Side-chain swaps in a minibinder against citrate lyase acyl carrier protein

The target is citrate lyase acyl carrier protein.

Target sequence: MSKKCETAHAGTLESSDVFVRVIPVDTKGVEIELESSVEEIYGDAIRALVLETLKKMKIEGVKLIIQDKGALEYVIKARVQTAILRALGEDKPDWGVL

Starting binder sequence: SIDELLEFIRRDLKRYQSDPFFSKIDLYAIILVLAPVFGIKISEKELKEFYKKVDEAETAEELYEVAKNLLRQFQ

All structures and binding outcomes described here come from computation, and none has been measured.

Trial 1 makes the swap V33A in the starting binder, which is the first template, or running best. The result is a large predicted loss. V33, in the binder's second helix, rests against target Y74, while the alanine variant cannot be placed reliably on the target. Removing two methyl groups may leave this template with too little nonpolar contact at that ring.

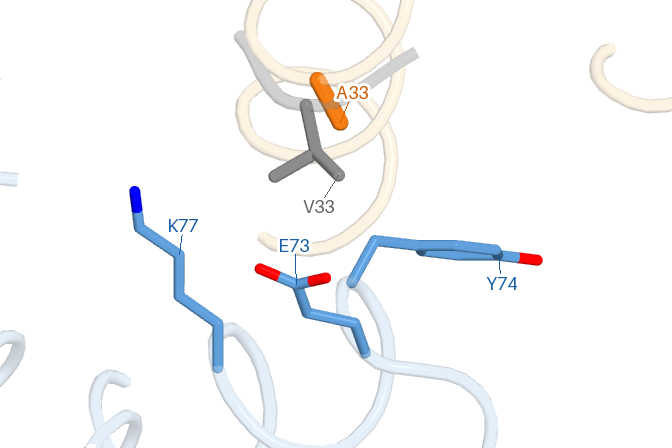
Binder swap V33A, overlaid on the template's pose, with the old side chain in gray, the new one in orange and target E73, Y74 and K77 in blue. Only one of the repeated predictions is pictured each time, with dashes for its possible hydrogen bonds; the discussion ignores those that don't recur across predictions.

Trial 2, F21Y, is computed to be strongly unfavorable. Binder F21, also in helix 2, lies against target T82, L85, D91 and P93. Tyrosine adds only a hydroxyl, yet the model no longer settles on a trustworthy complex. The site plausibly lacks either the room or a hydrogen-bond partner for a polar group at the ring's tip.

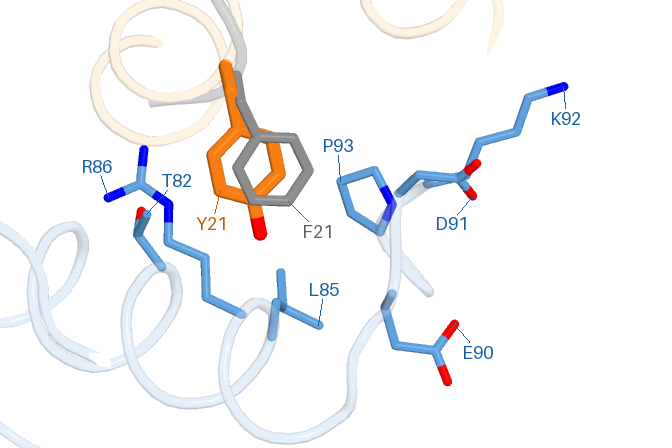
F21Y, overlaid on the template's pose, with target T82, L85, R86 and E90 through P93.

Trial 3 combines D12E, Y16F and Y28N, and comes out far behind in the prediction. In the template's first helix, D12 hydrogen-bonds to target Y74, and Y16 only grazes target V75 and R79. Binder Y28, in helix 2, leans on target W95 and L98 and hydrogen-bonds to the W95 backbone. The variant has no dependable bound structure, so this trial alone cannot divide the blame among its swaps.

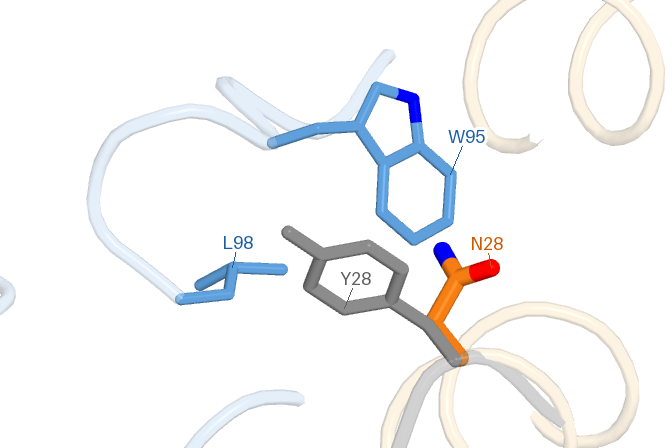
Y28N from trial 3, overlaid on the template's pose, beside target W95 and L98.

Trial 4 introduces I25N, which is predicted to destabilize the complex severely. From helix 2, binder I25 reaches A78, Q81, T82 and L85 on a target helix and P93 on a target loop. With asparagine, the binder's placement becomes uncertain. An amide is costly to remove from water, and it probably substitutes poorly for a branched hydrocarbon in so enclosed a spot.

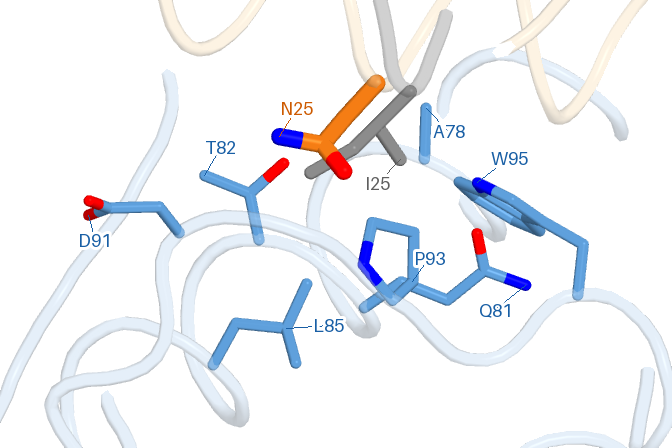
I25N among target A78, Q81, T82, L85, D91, P93 and W95.

Trial 5 tries I25Q and gives a large predicted loss. Glutamine is one methylene longer than asparagine, but it too yields no credible complex in place of the isoleucine's contacts around target A78 and L85. Extra reach does not appear to make up for a polar end and a different shape.

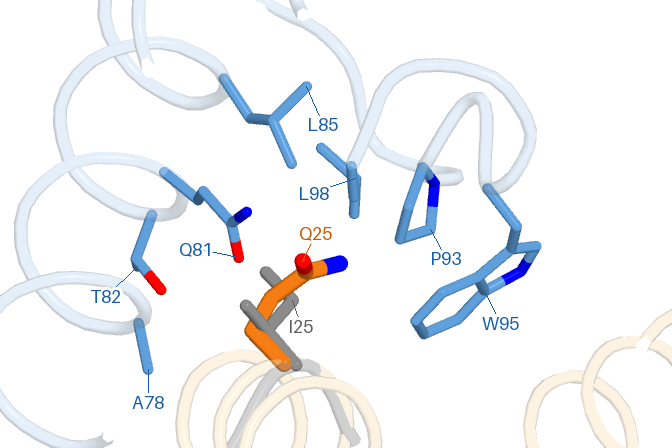
I25Q, superimposed on the template's pose, with target A78, Q81, T82, L85, P93, W95 and L98.

In trial 6, D12E alone is predicted to be highly deleterious. Binder D12 both touches target Y74 and hydrogen-bonds to it, whereas the glutamate variant finds no well-defined position. The charge is unchanged, so the added length may spoil the geometry. This swap would be enough to account for a loss like that of trial 3, leaving the effects of the other two swaps open.

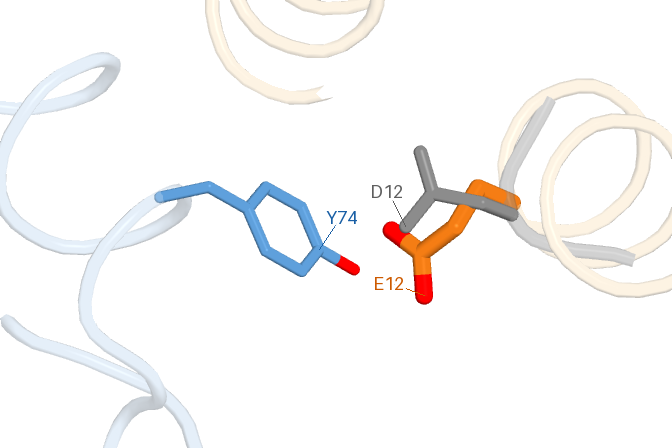
D12E, superimposed on the template's pose, next to target Y74.

Trial 7 takes Y28N alone, and it is computed to be favorable. Binder N28 stays against target W95 but gives up the tyrosine's backbone hydrogen bond and its contact with target L98. These lost contacts do not explain a gain, although a smaller residue might let the surrounding surfaces settle together more easily. Set beside trial 3, the result shows that a losing combination can hide a useful swap. The Y28N variant becomes the template.

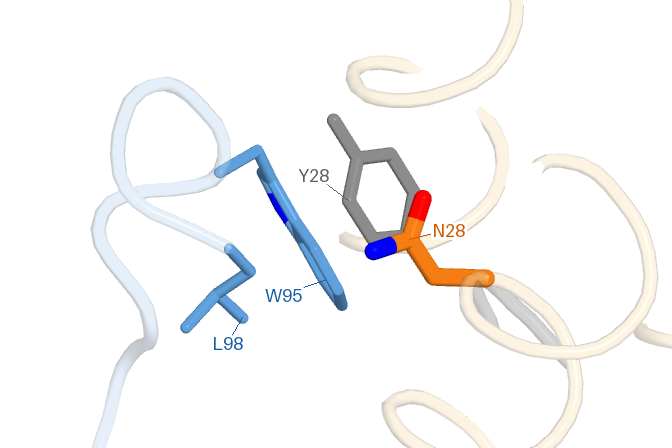
Y28N with target W95 and L98.

Trial 8, I30H, comes out far behind this template in the prediction. Binder I30, in helix 2, is one of the nonpolar side chains around target Y74. Histidine leaves that ring and only brushes target A78, R79 and T82. Binder F22, A29 and V33 also lose their contacts with target T82, Y74 and E73, respectively. The spread of these changes suggests that the flat, more polar imidazole shifts the seating of the helix.

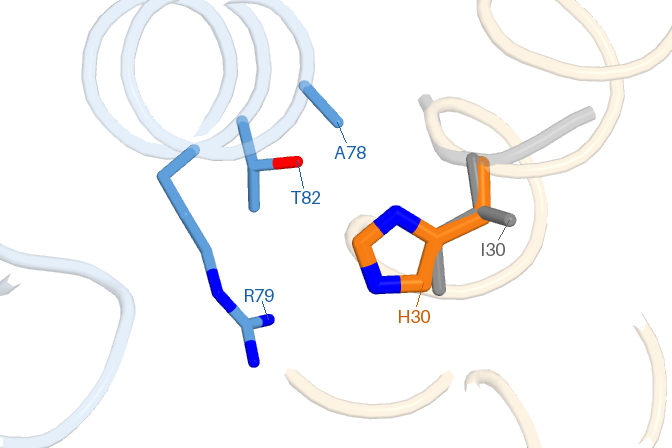
I30H near target A78, R79 and T82, with the earlier binder overlaid on the new pose.

Trial 9 makes the swap I25Y, computed to be very unfavorable. The tyrosine keeps target L85 and P93 and reaches W95 and L98, but it lacks the isoleucine's contacts with A78, Q81 and T82. Binder F21 also parts from target P93, and binder V33 from target E73. The long ring seems unable to fit against the target helix and lies toward the loop instead. Together with the amide swaps, this suggests that position 25 needs a compact shape as well as nonpolar character.

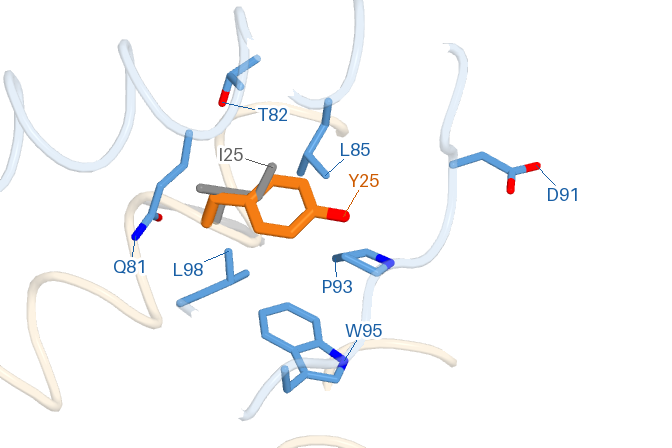
I25Y among target Q81, T82, L85, D91, P93, W95 and L98.

In trial 10, D19Q brings a large predicted loss. D19 sits in the loop between the binder's first two helices and forms a salt bridge with target R86. Neutral glutamine makes no lasting contact with the target, and the packing of binder D12 against target Y74 and of binder V33 against target E73 also goes. A negative charge here probably helps anchor the loop beside the target's arginines.

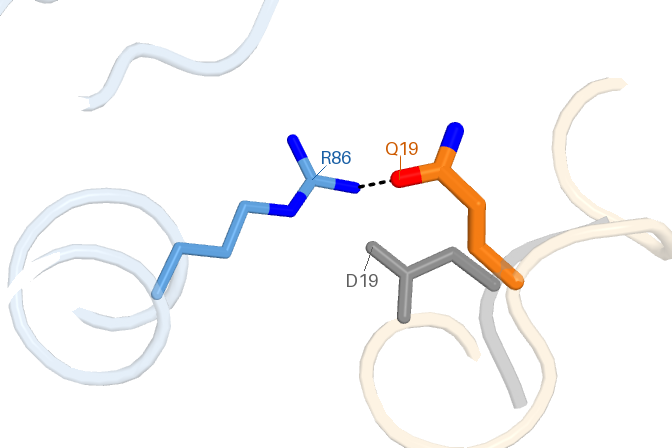
D19Q and target R86, with the earlier binder overlaid on the new pose.

Trial 11 applies V33A to the template carrying N28, and it is predicted to be beneficial. Where valine lies against target E73 and Y74, alanine only skims Y74, and binder D12 and L34 also lose their packing against that ring. The contacts offer no clear reason for the gain. The same swap is a large loss in trial 1, and the two backgrounds differ only by Y28N, so its predicted effect depends on the rest of the binder. The template now carries Y28N and V33A.

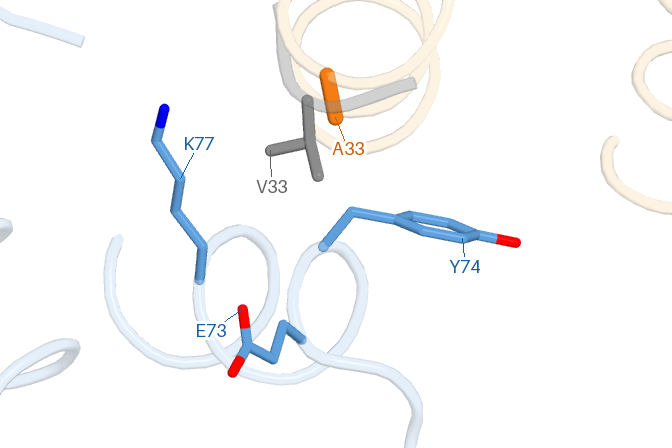
V33A beside target E73, Y74 and K77.

Trial 12 brings together F8I, D19E and D26Y, and the set is predicted to stabilize the complex. In binder helix 1, I8 retains only a faint touch on target Y74, which F8 lay against. Binder E19 keeps the loop's negative charge but pairs with target R79 instead of R86. In helix 2, D26 had only marginal contact with target Y74 and A78, whereas Y26 sits against Y74. Binder A33 and L34 regain their packing on that ring, while binder D12 loses its hydrogen bond to it.

Trading a carboxylate for an aromatic ring may give target Y74 a more continuous nonpolar surround, but no variant isolates any of these swaps, so the credit belongs to the set. All three join the template.

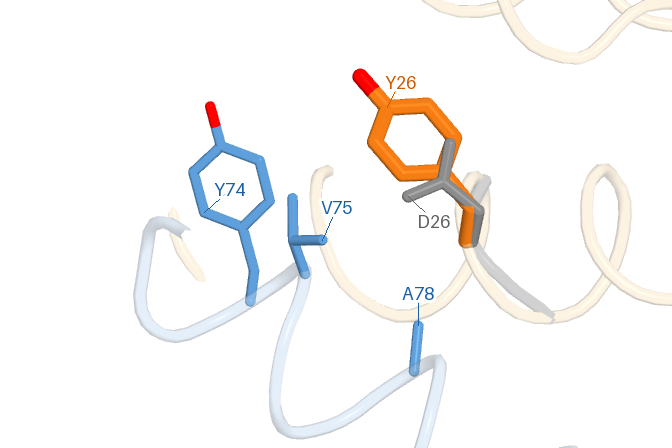
D26Y with target Y74, V75 and A78.

Trial 13 combines F22W, A29F and D55Q, and is predicted to be strongly deleterious. In the template's second helix, F22 fits against target A78, R79 and T82, and A29 against target Y74. Binder D55, in helix 3, hydrogen-bonds to target W95. No reliable arrangement emerges for the variant. Enlarging two side chains on the contact face could crowd the interface, and the amide could be a weaker partner for W95, but these effects cannot be separated here.

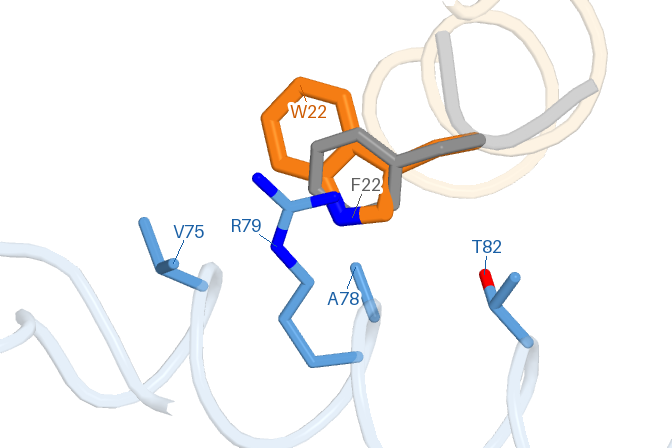
F22W beside target V75, A78, R79 and T82.

Trial 14 isolates A29F, which comes out far behind in the prediction. The phenylalanine keeps target Y74 and adds K77, and binder D55 gains a salt bridge with target K92. However, binder I25 loses target P93 and W95 while picking up T82, and binder A33 comes away from Y74. The ring may act as a wedge where a methyl group allows a close approach. New contacts evidently need not compensate for a disturbed fit elsewhere.

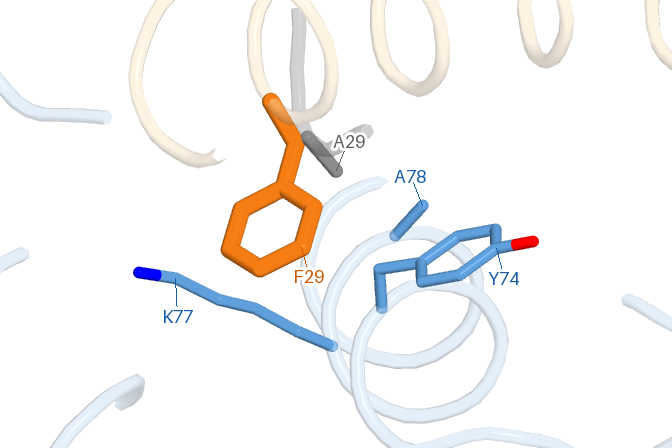
A29F with target Y74, K77 and A78.

Trial 15, Y16D, is a predicted loss, though a less severe one. Binder Y16 is only at the fringe of target V75 and R79, while D16 forms a salt bridge with R79. Binder E19 switches from R79 to target R86, and binder Y26 gains target V75 and A78. Meanwhile, binder R15 loses its hydrogen bond to the backbone of target S15, and binder A29 leaves target Y74. The new acid seems to compete for an arginine that already has a partner, and the rearrangement may cost more than it returns.

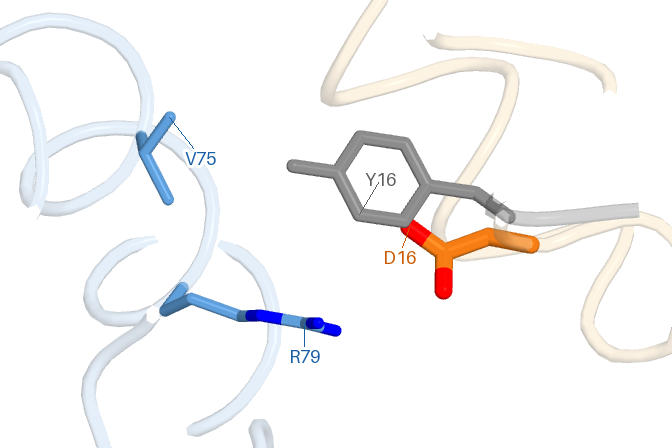
Y16D near target V75 and R79.

Trial 16 makes the swaps Y26L, Y51N and Q73K, which together are predicted to be neutral. Binder L26 keeps target Y74 and adds V75 and A78. In binder helix 3, N51 touches target W95 as the tyrosine did, while position 73 in helix 4 has no persistent target contact with either side chain. Binder D12 recovers its hydrogen bond to Y74 and binder D55 gains packing against W95, but binder A29 and A33 lose Y74. Leucine appears tolerable at position 26, although the swaps could be offsetting one another. The template is unchanged.

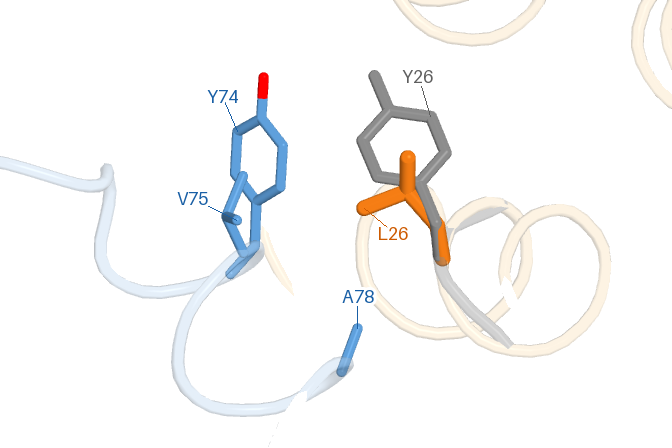
Y26L with target Y74, V75 and A78.

Trial 17, I25E, is computed to be strongly unfavorable. In this template, I25 nestles among target A78, Q81, L85, P93 and W95, and with glutamate the model gives no convincing complex. Burying a charge in these largely nonpolar surroundings is probably too costly, in keeping with the losses for both amides at this position.

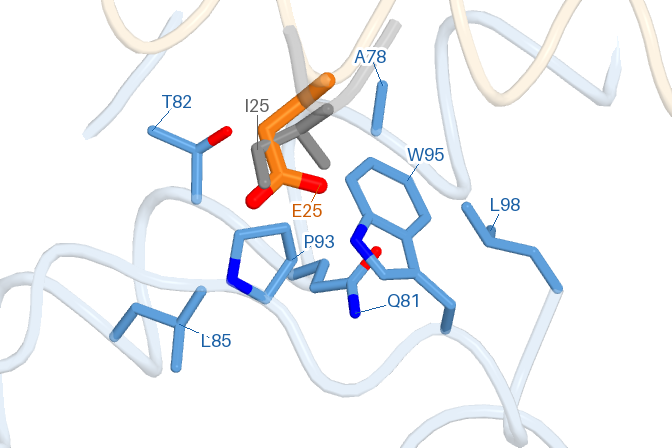
I25E among target A78, Q81, T82, L85, P93, W95 and L98.

The best design overall is the template from trial 12. It carries F8I, D19E, D26Y, Y28N and V33A, comes out far ahead of the start in the prediction, and has a confidently modelled interface.

Final binder sequence: SIDELLEIIRRDLKRYQSEPFFSKIYLNAIILALAPVFGIKISEKELKEFYKKVDEAETAEELYEVAKNLLRQFQ

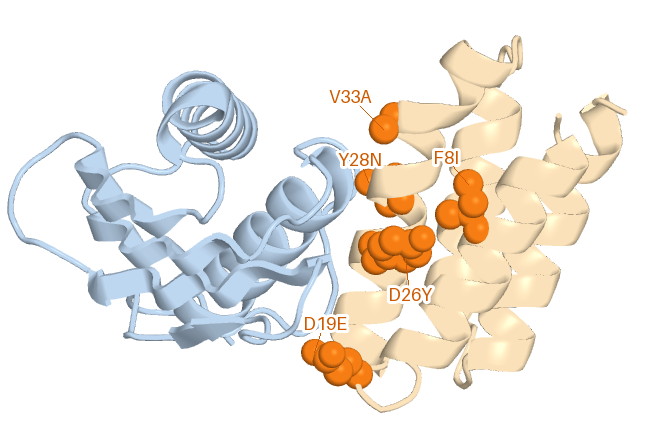
The whole final complex, with the target in pale blue, the binder in pale orange and the side chains that differ from the start as orange spheres.

Against this target, the predictions favor a binder whose second helix presents a closely fitted nonpolar face. Binder F21, F22 and I25 cover the target helix from A78 to L85 and the nearby loop. Position 25 prefers isoleucine to every amide, acid or aromatic replacement tried, and position 21 prefers phenylalanine to tyrosine. The case for F22 rests mainly on its contacts, since it is never changed alone.

Around target Y74, the predictions favor a hydrophobic cluster made of binder Y26, A29, I30, A33 and L34, with leucine a possible alternative at 26. Position 29 does better small and position 30 aliphatic, while alanine at 33 helps only in the background containing N28. Target W95 is met by binder I25, N28, Y51 and V54 and by a hydrogen bond with D55, and asparagine is preferred to tyrosine at 28.

Among the charged contacts, the predictions favor an acid at binder position 19 that can pair with target R79 or R86. In the final model, binder R15 also forms a salt bridge with target E14 and a hydrogen bond to the S15 backbone. The changes to avoid are added polarity at binder positions 21, 25 and 30, large rings at 25 and 29, loss of the charge at 19, a second acid at 16 and, at least in the starting background, a longer acid at 12.